Redesigning a minibinder against a bifunctional DNA primase/polymerase-like protein

The target was a bifunctional DNA primase/polymerase-like protein from Actinomycetes, possibly a single domain of it.

Target sequence: MLSTHPYPAGELTEMRCAATDYAAHGWLICPGARVPHPRPDTSDGRPSPEEADLVCRGEPLSKDEAFDAWTDRPWPILLRPGAVGAIDLGPGDGRTEAILRDAGCLGPILVGPGPRWHLIVEHAPDQGTRAIQPPRSVREGCLLLPPSRVPSWISRWRISPEETGWSLPDHSSARAALNAGTRRD

Starting binder: MTYKERFIERFEELYNAGDEEMLDKAREFLVSLIENSGGDMSNEELDELSDVWEEKYYEYANQ

Predicted starting complex, target first:
């Protein structure tokens, strides 16, 4: 497989290490499978690769399962919301980062398309025992984790989990800090 | 039945029914197969499923 793999060996190793590290820290991750949207285009009707959804391939993986899953391909890494969640910070702004830092609520900050920033947080304490069904729109609520790449965009950290020692701020505290900070305008 | 065979059967069922939302429903079924595979779908099976989706989509679009 690796000798015929279209990706450089270094890329596969990097993706495998990242996926394993996320899973080892309890982040709910899965490989992202690409599913094109049907596009009835009057010219040829072919779906565009850049408009494909990334679909969670199966259930979130343990550390050992992630190591195995990334053996052959550098699958995109999808974060499924759960014990680890995210707050959409909107367009990137150094003021927002400063507000979180001053409040002691700074955590990993993911840079997504738009660009939009997401603060990674510990989810609200009690999610109950509710069964979570995968959404039909498979990209809703999922985030693309670094160093994942899709044709139109590369996922990256502004502040990595390693830089925070994998410490995550509490969701409620971070939201409260953001609300208080933005009101001072 | 294989994942490929399950998808083809559903696609043909939707096609024969004349459903105007056929492509959307077929895609939703494909997504469900991938998400609910439980990690048992091999890379080869996923590739076959992707290939069949594109083949069936273009057959439909060329009618």
């Amino acid at each position: 497989m690796l000798s015929t793999h279209p990706y450089p060996a270094g890329e596969l190793t990097e993706m495998r290490c990242a996926a394993t590290d996320y899973a080892a820290h309890g982040w709910l991750i899965c490989p992202g499978a690409r599913v094109p949207h049907p596009r009835p285009d009057t010219s040829d009707g072919r779906p565009s690769p850049e408009e494909a959804d990334l679909v969670c391939r199966g259930e979130p993986l343990s550390k050992d399962e992630a190591f195995d899953a990334w053996t052959d391909r550098p699958w995109p890494i999808l974060l499924r919301p759960g014990a680890v969640g995210a707050i959409d910070l909107g367009p990137g702004d150094g003021r927002t980062e400063a507000i979180l830092r001053d409040a002691g609520c700074l955590g990993p900050i993911l840079v997504g398309p738009g660009p939009r920033w997401h603060l990674i947080v510990e989810h609200a304490p009690d999610q109950g025992t509710r069964a979570i069904q995968p959404p039909r729109s498979v990209r809703e609520g999922c985030l693309l984790l670094p160093p994942s790449r899709v044709p139109s965009w590369i996922s990256r950290w502004r502040i990595s989990p390693e830089e925070t020692g994998w410490s995550l701020p509490d969701h409620s505290s971070a939201r409260a800090a953001l609300n208080a900070g933005t009101r001072r305008d | 039945m294989t994942y490929k065979e399950r998808f083809i059967e559903r696609f043909e069922e939707l096609y024969n029914a004349g459903d105007e939302e056929m492509l959307d429903k077929a895609r939703e079924f494909l997504v469900s197969l991938i998400e609910n595979s439980g990690g048992d779908m091999s890379n080869e099976e996923l590739d076959e499923l992707s290939d069949v989706w594109e083949e069936k989509y273009y057959e439909y679009a060329n009618q």

All structures and binding changes described here were predicted by computation, and none was observed in an experiment.

The binder bearing N43→D was predicted to engage the target about as tightly as its parent, the starting design. N43, at the start of the binder's third helix, had hydrogen-bonded to target R57 and rested against R73. Aspartate made a salt bridge with that R57 and lay against target W75. An acid suits an arginine neighbour, but binder L23 and R27 lost some of their hold on the target's V35–P38 stretch, which may have cancelled the benefit. The edit was not kept.

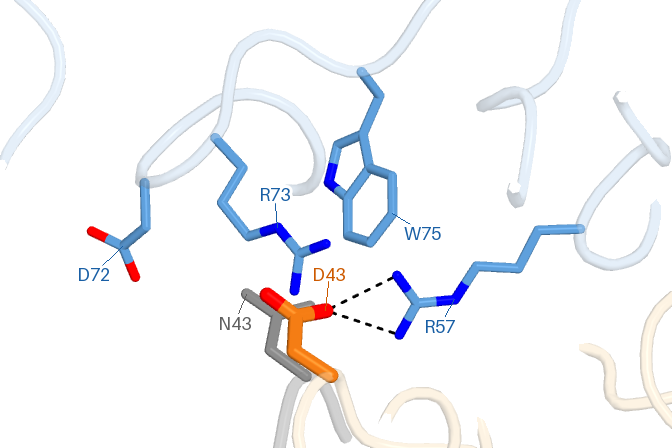
N43→D beside target R57, R73 and W75, with the old side chain in gray, the new one in orange and target residues in blue. Only one of the repeated predictions is pictured each time, with dashes for its possible hydrogen bonds; the description keeps to bonds found in a majority of the models.

The E35→Q variant was compared with the same parent, and its predicted binding was judged equivalent. Glutamate and glutamine both leaned on target V55 from the binder's second helix. They have the same reach, and the charge apparently mattered little, so the parent stayed.

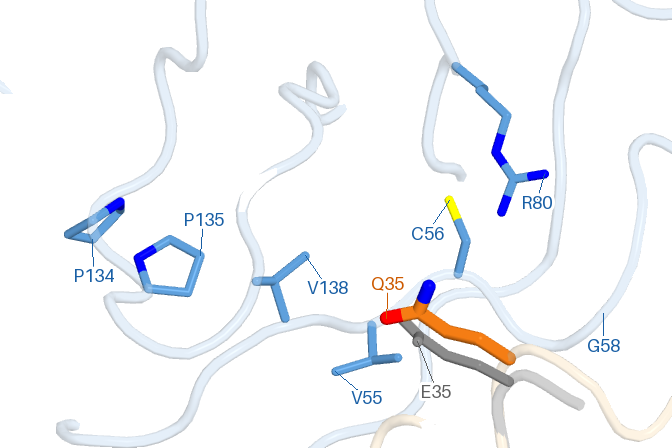
E35→Q with target V55, C56 and G58.

The pair E35→D and Y58→F is worth a look, because it severely impaired predicted binding. In the parent, binder E35 touched target V55, and Y58, late in the third helix, lay against target R46. One edit shortened an acid and the other removed a hydroxyl. The variant could not be placed on the target with confidence, so there were no new contacts to interpret and neither edit could be singled out. Both were dropped.

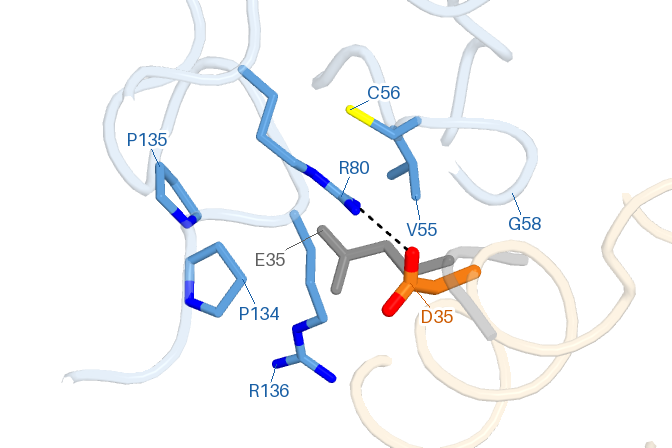
E35→D near target V55, G58 and R136.

With R27→Y and E35→Q included, the binder was expected to outbind the parent by a wide margin. R27, in the second helix, had spread across target V35 to P38, hydrogen-bonding to the backbone and forming a salt bridge with D53. Tyrosine gave up the salt bridge, kept a hydrogen bond to the P36 backbone and settled against P36 and P38, a natural match for an aromatic ring.

The binder also shifted. Its Q35 still touched target V55, but now made a backbone hydrogen bond with G58, in place of the one from binder I34, and bonded to the backbone of target R136. Binder N36 reached R136 too, and L30 and S50 met target P36. Since E35→Q alone had been neutral, the gain probably came from the tyrosine or from the two edits together. This variant became the parent.

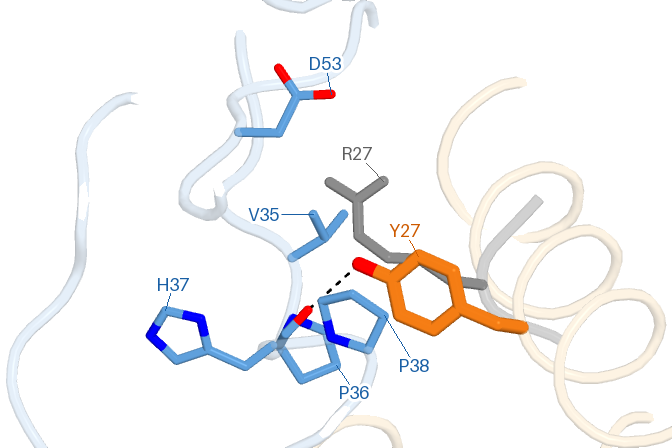
R27→Y with target V35, P36, H37, P38 and D53.

Once V52→A was made, the predicted interaction was preserved much as in the parent. Neither residue at this third-helix position touched the target consistently, and the loss of contact between binder L46 and target A33 carried no evident cost. The edit was left out.

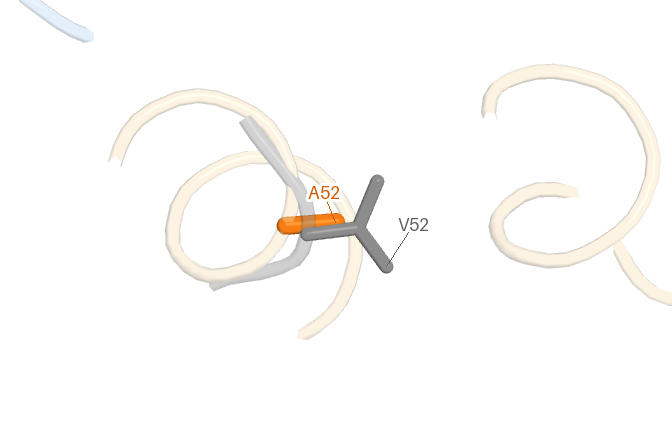
V52→A, with no target residue close enough to be drawn.

The binder bearing S42→D and L46→N was modelled as holding the target about as tightly as the parent did. Position 42, in the loop before the third helix, only grazed the target with either residue. L46 had sat against target A33 and W75, whereas asparagine hydrogen-bonded to target R57 and the backbone of R34. Binder Y58 also gained a bond to the backbone of target P40. Polar contacts seem to have replaced nonpolar ones at roughly even value, and neither edit was retained.

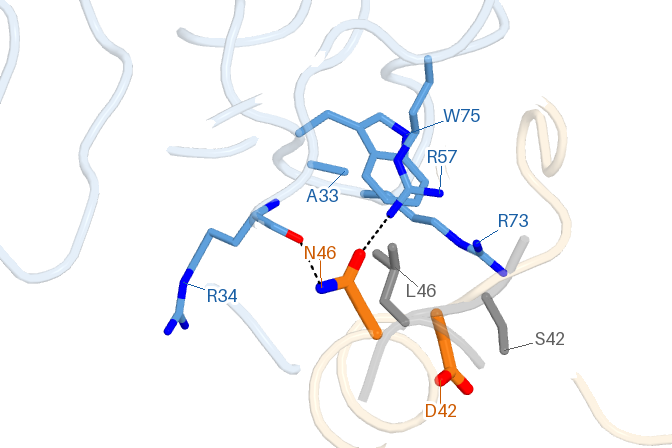
L46→N and S42→D with target A33, R34, R57, R73 and W75.

The G39→N variant was likewise set against the parent, and its computed binding came out about equal. This glycine in the binder's loop had just brushed target R57, and asparagine found no lasting partner. The parent was unchanged.

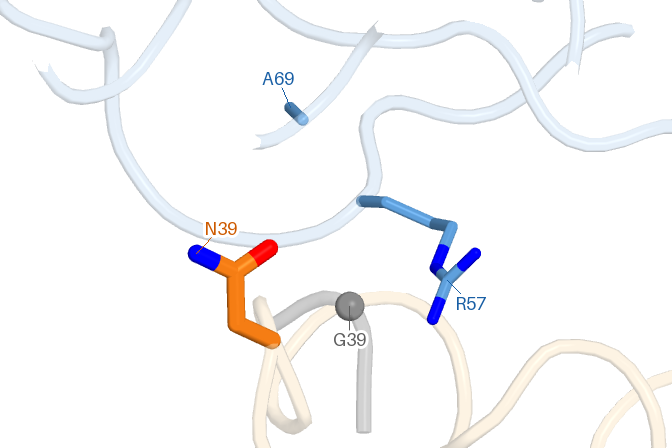
G39→N near target R57 and A69.

Taken together, Y27→F, S42→N and Y58→P impaired predicted binding. Phenylalanine lay against target V35, H37 and P38 but, lacking a hydroxyl, lost the hydrogen bond to the P36 backbone. Position 42 remained peripheral. Proline gave up the contacts that binder Y58 had made with target P40 and D41, and may also have disturbed the end of its helix. As the binder moved, its Q35 lost both target V55 and the bond to R136. Any of these changes could have contributed, and all three edits were discarded.

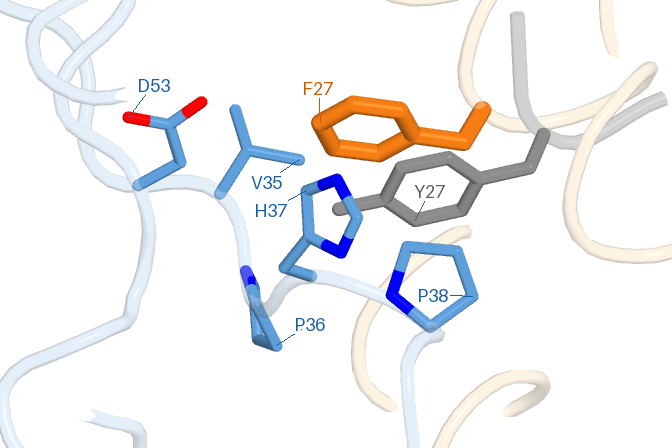
Y27→F with target V35, P36, H37, P38 and D53.

With E54→Q in place, the binder was expected to fall far short of the parent. The local contacts do not explain so large a drop: this third-helix glutamate had only skimmed target P40, and glutamine skimmed P36 and P47. Farther away, binder Q35 and N36 lost their hydrogen bonds to target R136, while E28 gained a salt bridge with R139. The cost may have lain in that rearrangement. The edit was rejected.

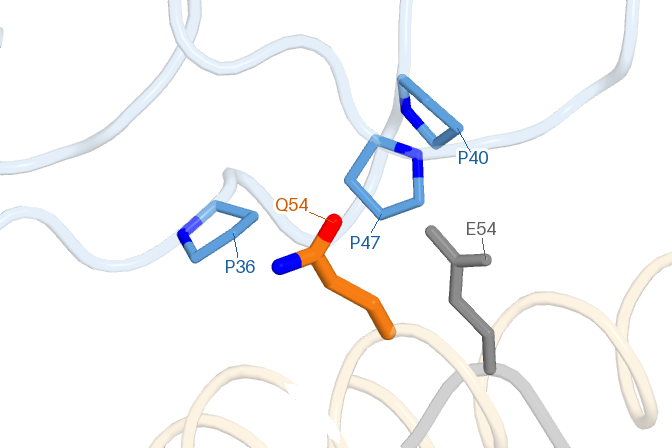
E54→Q with target P36, P40 and P47.

Once I34→W, S42→Q and E44→V were made, the predicted interaction was badly undermined. No reliable arrangement of the complex emerged. In the parent, binder I34, late in the second helix, rested on target V55, while S42 was marginal and E44 had no regular contact. Crowding by the large tryptophan is a plausible cause, though it was not tested alone. None of the edits was kept.

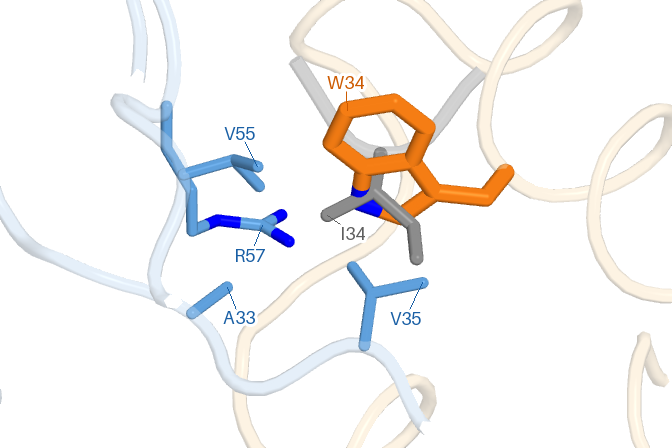
I34→W with target A33, V35, V55 and R57.

The binder bearing F11→W, N43→D and S50→I was predicted to engage the target more tightly than the parent. Position 11, in the first helix, made no stable target contact before or after, so any effect was presumably indirect. N43 had been only loosely near target R73 and W75, but aspartate formed a salt bridge with R57 and lay against W75. In the third helix, S50 had touched target P36, and isoleucine covered both V35 and P36, giving that nonpolar patch a nonpolar partner.

The binder shifted again. Its Y27 left target P36 to touch V35 and hydrogen-bond to D53, and its E28 paired with target R139. N43→D had been neutral in the starting design, which makes isoleucine an attractive explanation, but the background had changed and the credit cannot be divided. All three edits passed into the new parent.

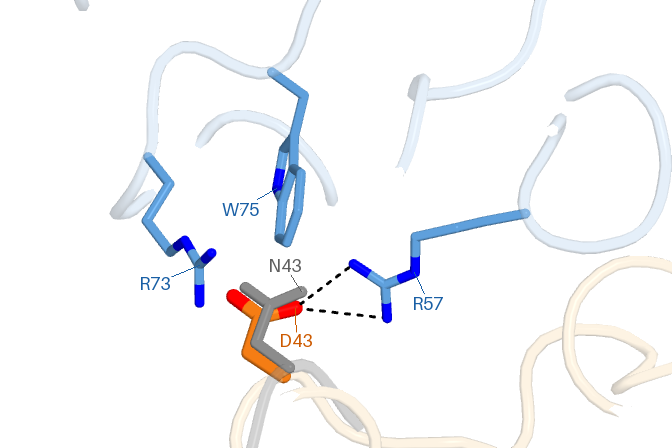
N43→D with target R57, R73 and W75, the old binder laid onto the new pose.

The variant with D43→E, L46→V and I50→V was weighed against this parent, and its predicted binding was judged far worse. Glutamate still touched target W75, but lost the salt bridge with R57 and came close to the like-charged D72. The smaller valines no longer reached target A33, from position 46, or V35, from position 50. Binder M41 also lost its backbone hydrogen bond to target R57. A misplaced charge and thinner packing probably both hurt, although their shares are unknown. The parent was retained.

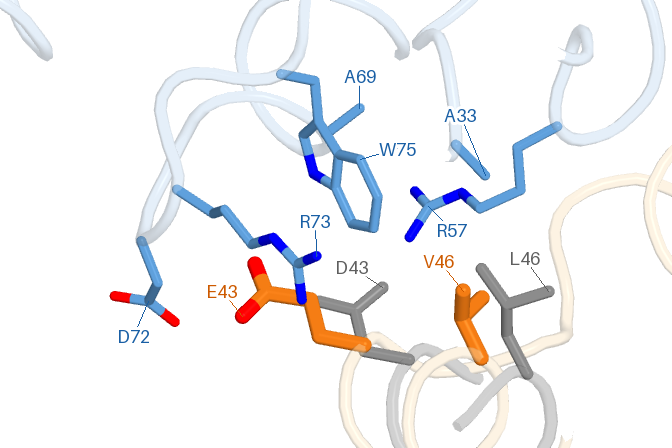
D43→E and L46→V with target A33, R57, D72, R73 and W75.

The A61→V edit did not appreciably move predicted binding. Alanine, near the binder's C terminus, had no consistent contact, and valine only just reached target G45. Binder Q35 lost its contact with target E140 without apparent penalty. The edit was not carried forward.

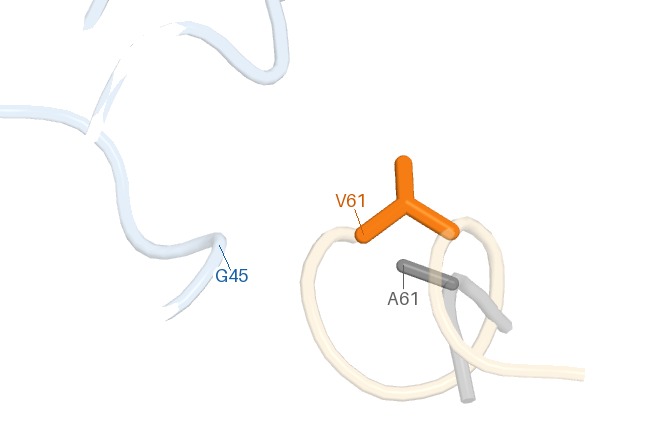
A61→V near target G45.

With E54→M included, the binder was expected to outbind the parent. Glutamate had by now come to rest on target P36, and methionine did the same. No contact was gained, and binder Y27 and I50 actually lost some packing on target V35, with Y27 also leaving P38. A flexible, nonpolar side chain plausibly suited the proline ring better. Removing the charge is unlikely to be the whole explanation, because the polar glutamine had fared so poorly, albeit in an earlier parent. Methionine was kept, making this variant the parent.

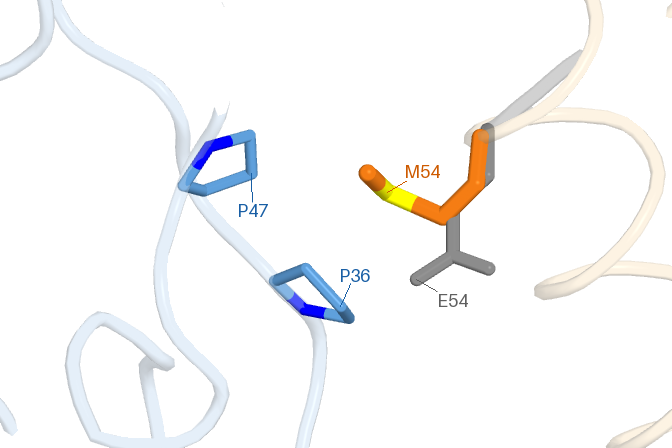
E54→M with target P36 and P47.

When G39→N was made in this new background, the predicted interaction was preserved as in the parent. Glycine had no stable contact, and asparagine merely brushed target E65. The loop position again seemed indifferent to the edit, and glycine stayed.

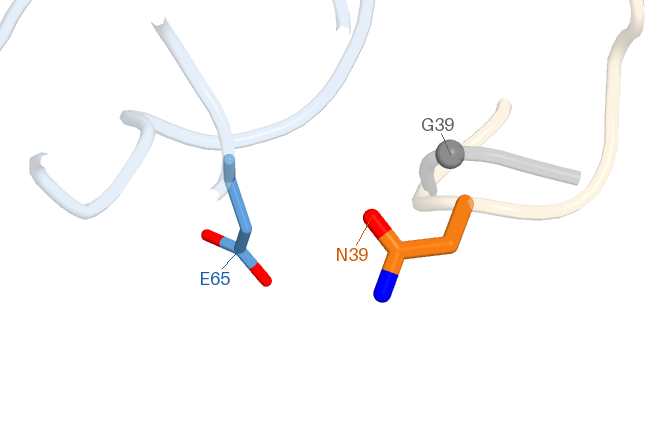
G39→N near target E65.

The binder bearing I34→L was modelled as engaging the target less tightly than the parent. Isoleucine had fitted against target V55 and R57 while its backbone hydrogen-bonded to G58. Leucine kept V55 and the backbone bond but lost R57. Binder I50 slid from target P36 to V35, Y27 also picked up V35, and Q35 left E140. The two side chains are the same size, so the position of the branch probably mattered. Isoleucine was retained.

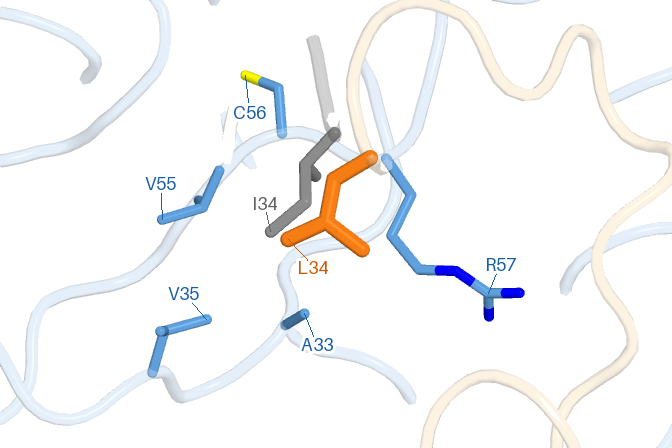
I34→L with target V55, C56 and R57.

The variant with Y27→Q and D47→E was compared with the parent, and its computed binding was judged far worse. Glutamine still touched target H37 but lost the tyrosine's hydrogen bond to D53, and binder V31 came away from target R139. At position 47, in the third helix, glutamate preserved the salt bridge with target R73. That makes the loss of tyrosine the likelier cause, though the edits were not separated. Both were dropped.

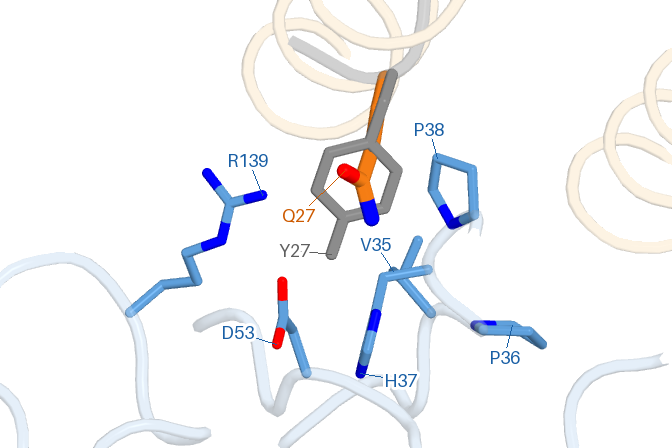
Y27→Q with target H37, P38, D53 and R139.

The best design was therefore the E54→M variant, which also carried F11→W, R27→Y, E35→Q, N43→D and S50→I. It was predicted to bind far better than the starting design, with a confidently modelled interface.

Final binder: MTYKERFIERWEELYNAGDEEMLDKAYEFLVSLIQNSGGDMSDEELDELIDVWMEKYYEYANQ

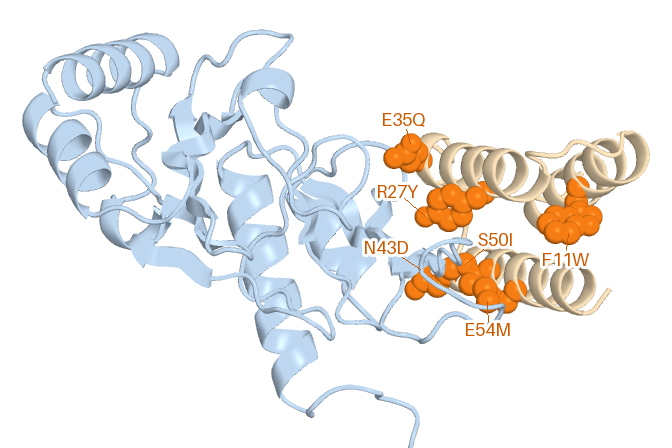
The whole final complex, with the target in pale blue, the binder in pale orange and the side chains that differ from the start as orange spheres.

For this target, the predictions favored a binder that covered the V35–P38 stretch with nonpolar and aromatic side chains from its second and third helices. Binder L30 met target V35, I50 and M54 met P36, W53 hydrogen-bonded to the P36 backbone, and Y57 and Y58 lay on P38 and P47. At binder position 27 they favored tyrosine, which offered a ring for target H37 and a hydroxyl for D53. Around target V55 they favored binder V31, I34 and Q35, with the backbones of the last two bonding to G58.

The target's arginines were matched by acids on the binder: E28 for R139, D43 for R57 and D47 for R73. Beside them, binder L46 filled the space between target A33, R57 and W75, and the M41 backbone bonded to R57. Binder positions 39, 52 and 61 tolerated the edits tried but offered no gain. The predictions argued most directly against leucine at 34 and glutamine at 54. Less certainly, because the edits came in groups, they argued against replacing Y27, putting tryptophan at 34, lengthening D43 toward target D72, shrinking 46 and 50 to valine, and pairing aspartate at 35 with phenylalanine at 58.